Designing a minibinder against Centromere protein M

The target is Centromere protein M from Osteoglossocephalai.

Target sequence: MALLAPYSKIPEPNTATVLLVENEEKFQSKLADAIVKREKDVNVNVRLACRLPLPVENGETRPRVDLVVFIVNLLFERSLQVVENSLNHLSSDYFLGKVCFMVTDARCGALAQERLLSVKKLAASHRCPVICAEHQTEDGISMAASRLLTILKVSAGQSPLATTALYLSTLTRCTVPFELYED

Starting binder: MRSKVTVRIRPLADGYALLEIIEDDDDPGDNEKEYFRAPVSSRKVKFEPWDGRTYTVEFPFLEPPR

Predicted complex (target, then binder):
Amino acid sequence: MALLAPYSKIPEPNTATVLLVENEEKFQSKLADAIVKREKDVNVNVRLACRLPLPVENGETRPRVDLVVFIVNLLFERSLQVVENSLNHLSSDYFLGKVCFMVTDARCGALAQERLLSVKKLAASHRCPVICAEHQTEDGISMAASRLLTILKVSAGQSPLATTALYLSTLTRCTVPFELYED
Amino acid sequence: MRSKVTVRIRPLADGYALLEIIEDDDDPGDNEKEYFRAPVSSRKVKFEPWDGRTYTVEFPFLEPPR
């Protein structure tokens, strides 16, 4: 079975591709629209999928994917299960700063909070950031898009190399969900 | 095997358009989407959906008046 790998193709100049993976397909289109509308300096391409693996037939022609974002809806138990299964189809190279978890509905009661802890545990085991998104407000969607664009530019090499590792470390701490979901 | 590709084009401010590429394949519920923006002044845009083919779309917009 072919894995999705970040270095399978030569990157295009001033171009970055993010793959949004969401089984429920409730947020990804709104987020994609916001990402594309906000970024004017880098040619950003947003691709959507429900789960991994991607179709095998286009493996050799598949565009380079610089960042994979797993969107977990905490109201649905299956959402995290699908993400856990999808992770098995990523090359280990993605876990060097090219994967991000994004959660929705974190404030929807005790069960959502338990599932948030499960997502945080999963993300920590892969050293990936977790971002909480307020997906039902325009401000929340805009903030989520802005956070992802910052991560994407670093993961796609659109920043100076000397600051890339420092910038990623700073961004994961600054974008840690505590600022977005700890009310 | 060929996929159907649907292109939706929406004009944005500042002379850009947002493109939504929808690739339908034979499997229900396995639809892929792609979003990006391109300047209308280019009059054409090339893109590669998941099927790996290169497509060219001409913008339906006229050039702004001078």

All structures and binding outcomes here are computational predictions, not assay results.

Round 1. The starting binder receives R10M, E32H, F36L and E48I, and predicted binding is reduced. Originally, binder R10 forms a salt bridge with target D33, binder F36 rests against target N45, and the backbone of binder E48 hydrogen-bonds to target R47. The variant cannot be placed reliably, so no single replacement can be blamed. The starting design remains the current lead.

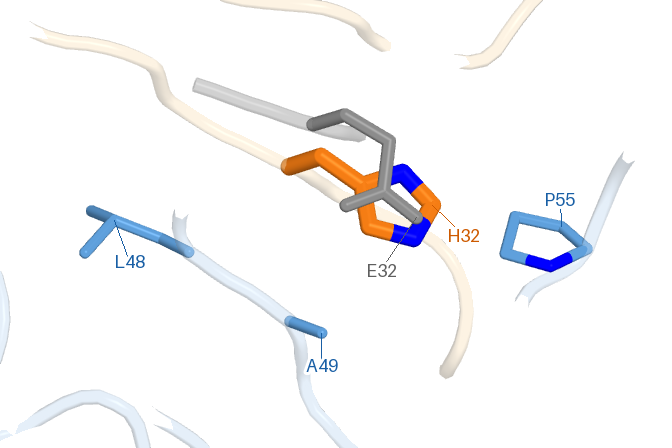
Binder E32H near target L48, A49 and P55, with the old side chain gray, the new one orange and target residues blue. The close-ups each come from a single predicted structure, whose polar contacts are dashed; the text follows the consensus of the predictions, so the two can differ.

Round 2. R10E, in the binder's first strand, is predicted to strengthen binding. Arginine pairs with D33 on a target helix but lies near the positive target K37. Glutamate reverses this, pairing with K37 while lying near D33. Each has one attraction and one repulsion, so perhaps the lysine pairing has better geometry. R10E is kept.

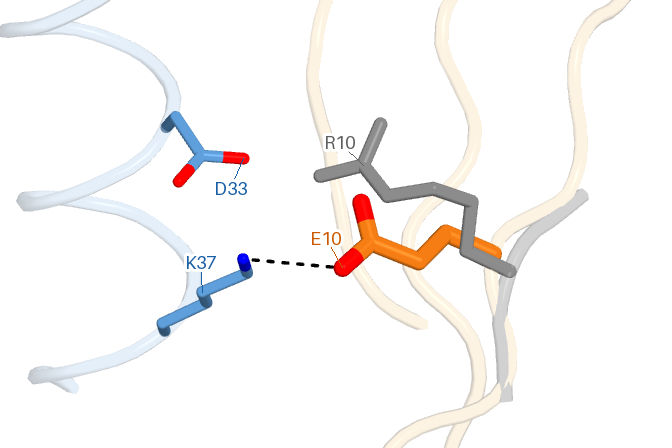
Binder R10E beside target D33 and K37.

Round 3. E10Q, Y35H and G52V together give a far poorer predicted binder, with no dependable placement. Glutamine removes the charge that pairs with target K37, and histidine shrinks a ring that contacts target S29, A32 and L48. Either could matter, as could the bulk added near target T61. All are discarded.

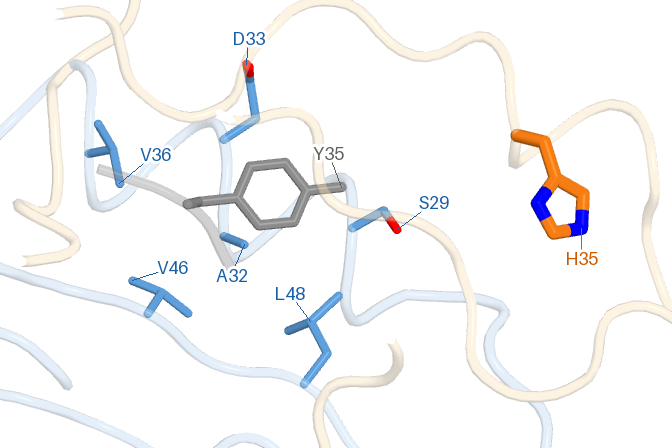
Binder Y35H, laid onto the earlier design's pose, with target S29, A32, D33, V36, V46 and L48.

Round 4. K33W, in the binder's third strand, is predicted to be harmful. The lysine lies against target L48, and their backbones hydrogen-bond as neighboring strands do in a sheet. A bulky indole may disturb this pairing, although the variant's position is too uncertain to tell. Lysine stays.

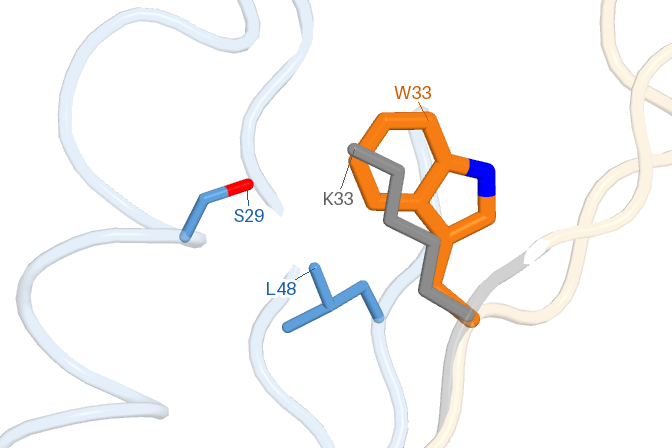
Binder K33W with target S29 and L48.

Round 5. With E34Y, next along that strand, predicted binding is essentially unchanged. Tyrosine still lies against target N45 and R47 but loses glutamate's hydrogen bond to the former and salt bridge to the latter. A new salt bridge from binder R8 to target D33 may compensate. The current lead stands.

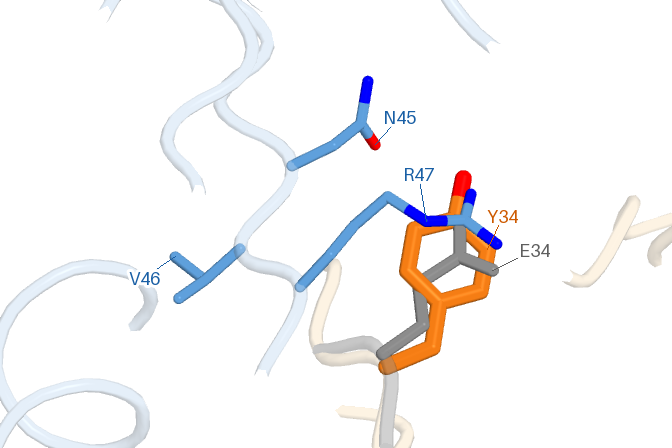
Binder E34Y with target N45, V46 and R47.

Round 6. With E34Q at the same position, predicted binding is improved. Glutamine also gives up the salt bridge to target R47, but it touches both neighbors and retains the hydrogen bond to target N45, which may explain its advantage over tyrosine. Binder E48 also gains a salt bridge with target K9. E34Q is carried forward.

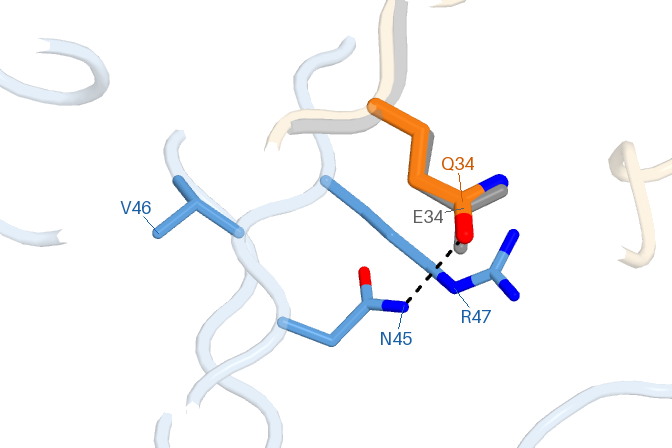
Binder E34Q with target N45, V46 and R47.

Round 7. D30V, earlier in the third strand, is predicted to be harmless but no help. Aspartate only grazes target C50, whereas valine settles against target P55. The new nonpolar contact brings no evident benefit, and the replacement is not adopted.

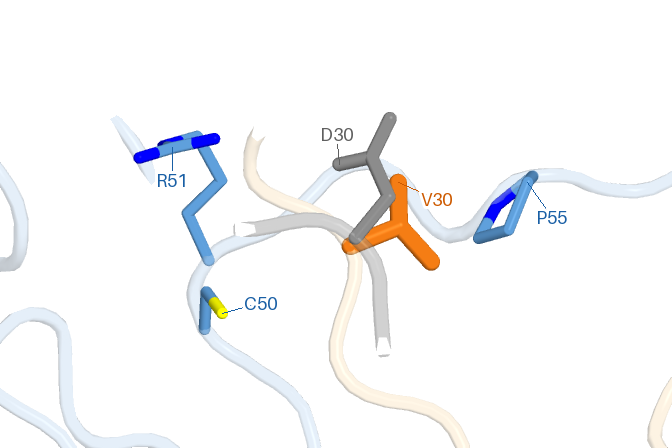
Binder D30V near target C50, R51 and P55.

Round 8. For L18T, in the binder's second strand, the predicted effect is negative. Leucine spans target D33, V36 and K37, while the smaller, more polar threonine reaches only the last two. Other contacts shift too, with binder R37 leaving target V36. Leucine probably covers this helix better, and it is retained.

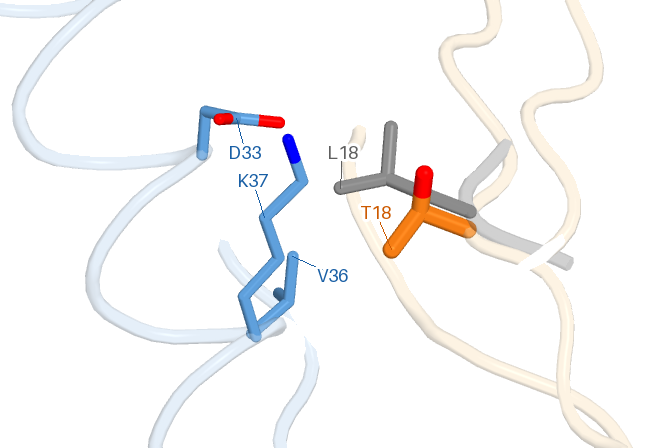
Binder L18T against target D33, V36 and K37.

Round 9. W50A, in a binder loop, is predicted to weaken binding. Tryptophan nestles among target L19, R47, L54, R62, P63 and V65, whereas alanine offers only a backbone hydrogen bond to target N58. Binder E48 also loses its salt bridge with target K9. The likely cost is giving up broad packing with no side-chain interaction in its place. The current lead is kept.

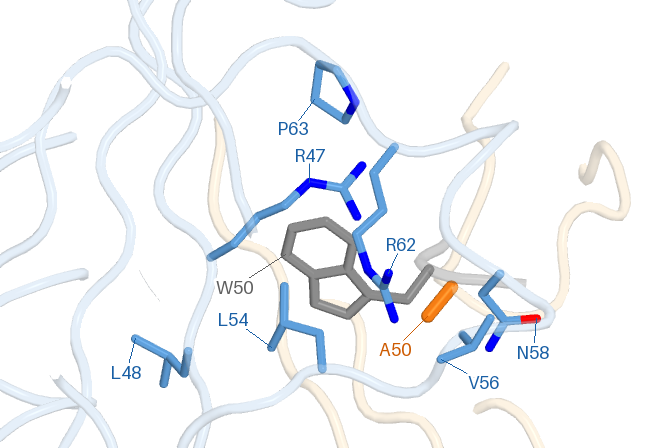
Binder W50A with target R47, L48, L54, V56, N58, R62 and P63.

Round 10. P49A, in the fourth strand, yields a better predicted binder. Proline only brushes target R47, and alanine is similarly marginal, near target R47 and P63. However, the adjacent binder E48 now rests on target P63. Removing proline's backbone constraint may let this segment fit more closely. P49A joins the current lead.

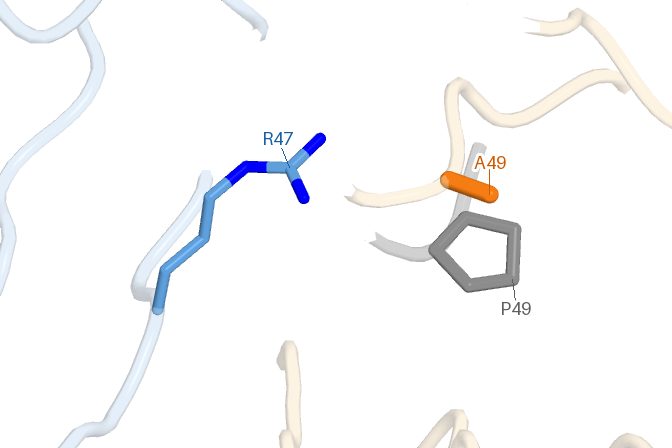
Binder P49A beside target R47.

Round 11. M1S, P28T, E32A and Y35F together are predicted to be helpful. Binder loop positions 1 and 28 make no lasting target contact, and E32A gives up contact with target P55. Binder F35 loses tyrosine's hydrogen bond to target S29 but sits against target S29, A32 and L48 and keeps the backbone bond to target V46. The hydroxyl thus seems dispensable, though no replacement can be credited alone. All four are kept.

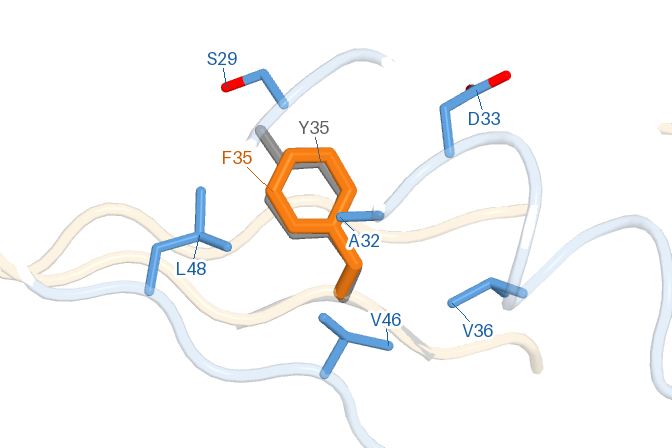
Binder Y35F with target S29, A32, D33, V36, V46 and L48.

Round 12. D51E, in a binder loop, leaves predicted binding about the same. Both residues hydrogen-bond to target T61 through their own backbone, which may be why side-chain length matters little. Aspartate stays.

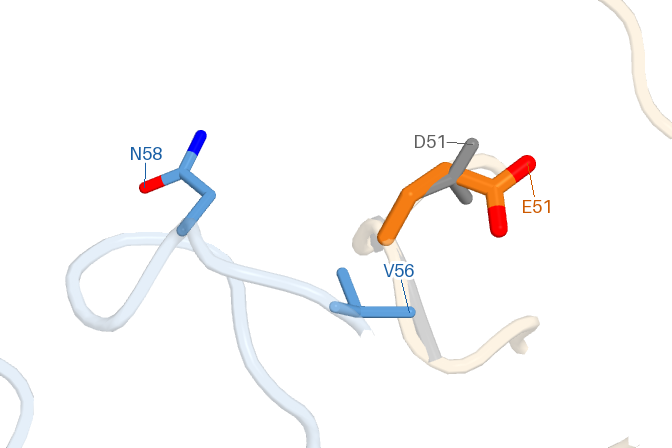
Binder D51E near target V56 and N58.

Round 13. For D14G, in another binder loop, the predicted effect is neutral. A salt bridge with target K40 disappears, while binder R37 gains a hydrogen bond to the backbone of target E39. Either these offset each other or the bridge may contribute little. The replacement is set aside.

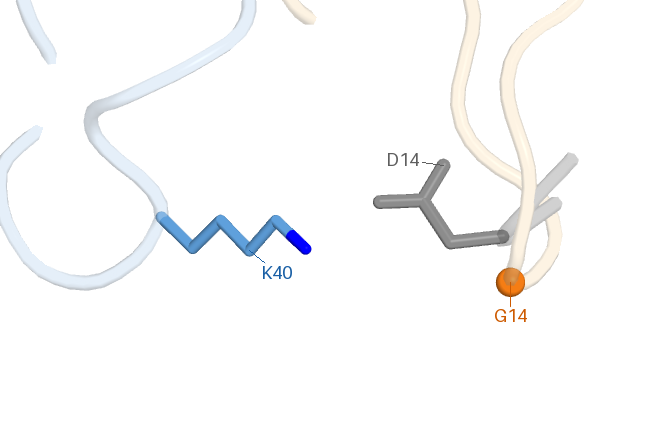
Binder D14G beside target K40.

Round 14. F36K, R37Y, W50M and G52L are combined, and predicted binding is sharply reduced. In the current lead, binder R37 leans on target V36 and K40, and binder W50 covers the patch around target R47. Binder F36 and G52 make only glancing contact. With no trustworthy placement for the variant, the cause is unresolved, and the set is dropped.

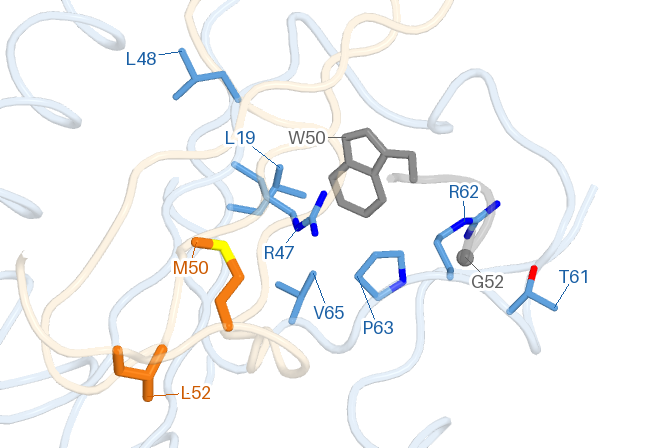
Binder W50M and G52L, laid onto the earlier design's pose, with target L19, R47, L48, T61, R62, P63 and V65.

Round 15. K33R, F35W and R37S are predicted to weaken binding greatly. The strand pairing survives, and binder R33 adds a hydrogen bond to target Q28. But binder W35 extends to target D33, binder S37 scarcely reaches target V36, binder E10 loses its bridge to target K37, and binder L18 leaves target D33. The larger ring, the shorter serine or both may unsettle the fit along the helix. None is carried forward.

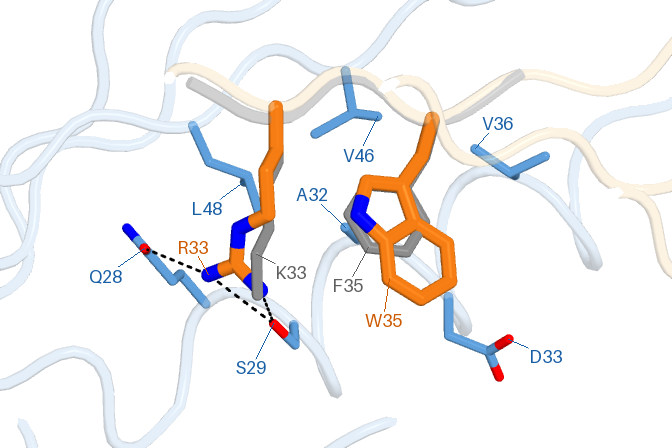
Binder F35W and K33R with target Q28, S29, A32, D33, V36, V46 and L48.

Round 16. K33R, W50E and F59V have a positive predicted effect. Binder R33 keeps its contacts with target L48 and adds a hydrogen bond to target S29. Binder E50 trades tryptophan's packing for a salt bridge with target R47, which alanine could not supply. Binder position 59 has no steady target contact, and binder D14 loses its bridge to target K40. The new polar contacts plausibly explain the gain, but their effects are not separated. All three replacements are kept.

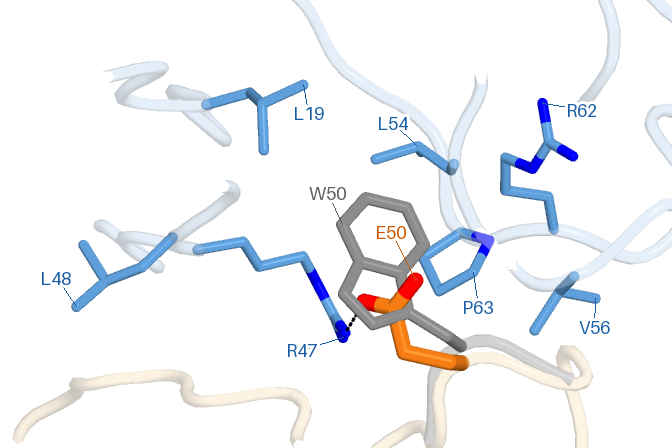
Binder W50E with target L19, R47, L48, L54, V56, R62 and P63.

The best design overall is that of round 16, carrying M1S, R10E, P28T, E32A, K33R, E34Q, Y35F, P49A, W50E and F59V. It is a far better predicted binder than the start, with a confidently modelled interface.

Final binder: SRSKVTVRIEPLADGYALLEIIEDDDDTGDNARQFFRAPVSSRKVKFEAEDGRTYTVEVPFLEPPR

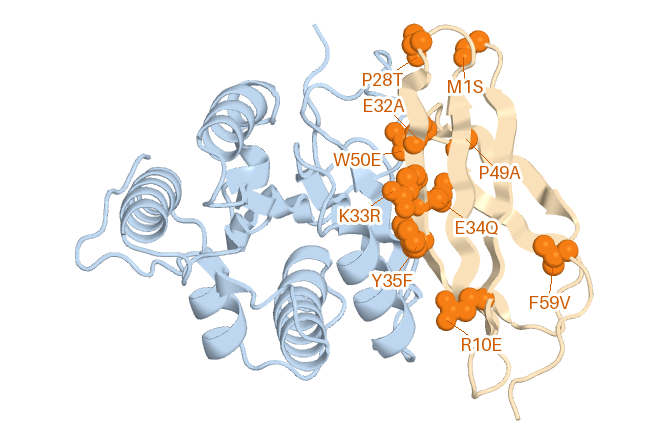
The whole final complex, with the target pale blue, the binder pale orange and side chains that differ from the start as orange spheres.

The predictions favor a binder whose third strand pairs, through the backbone of positions 33 and 35, with target L48 and V46. Along that binder strand they favor arginine or lysine at 33, glutamine at 34 to hydrogen-bond with target N45, and a phenylalanine-sized ring at 35. Facing the target helix, they favor binder E10 to pair with target K37 and binder L18 for nonpolar cover, with binder R37 retained against target V36. Near target R47, they prefer alanine to proline at binder position 49, and a side chain at 50 that engages the target, through tryptophan's bulk or glutamate's charge.

The predictions argue against tryptophan at binder position 33, threonine at 18 and alanine at 50. More tentatively, since these were tried only in combinations, they discourage an uncharged residue at 10, histidine or tryptophan at 35, and replacing binder R37 or G52.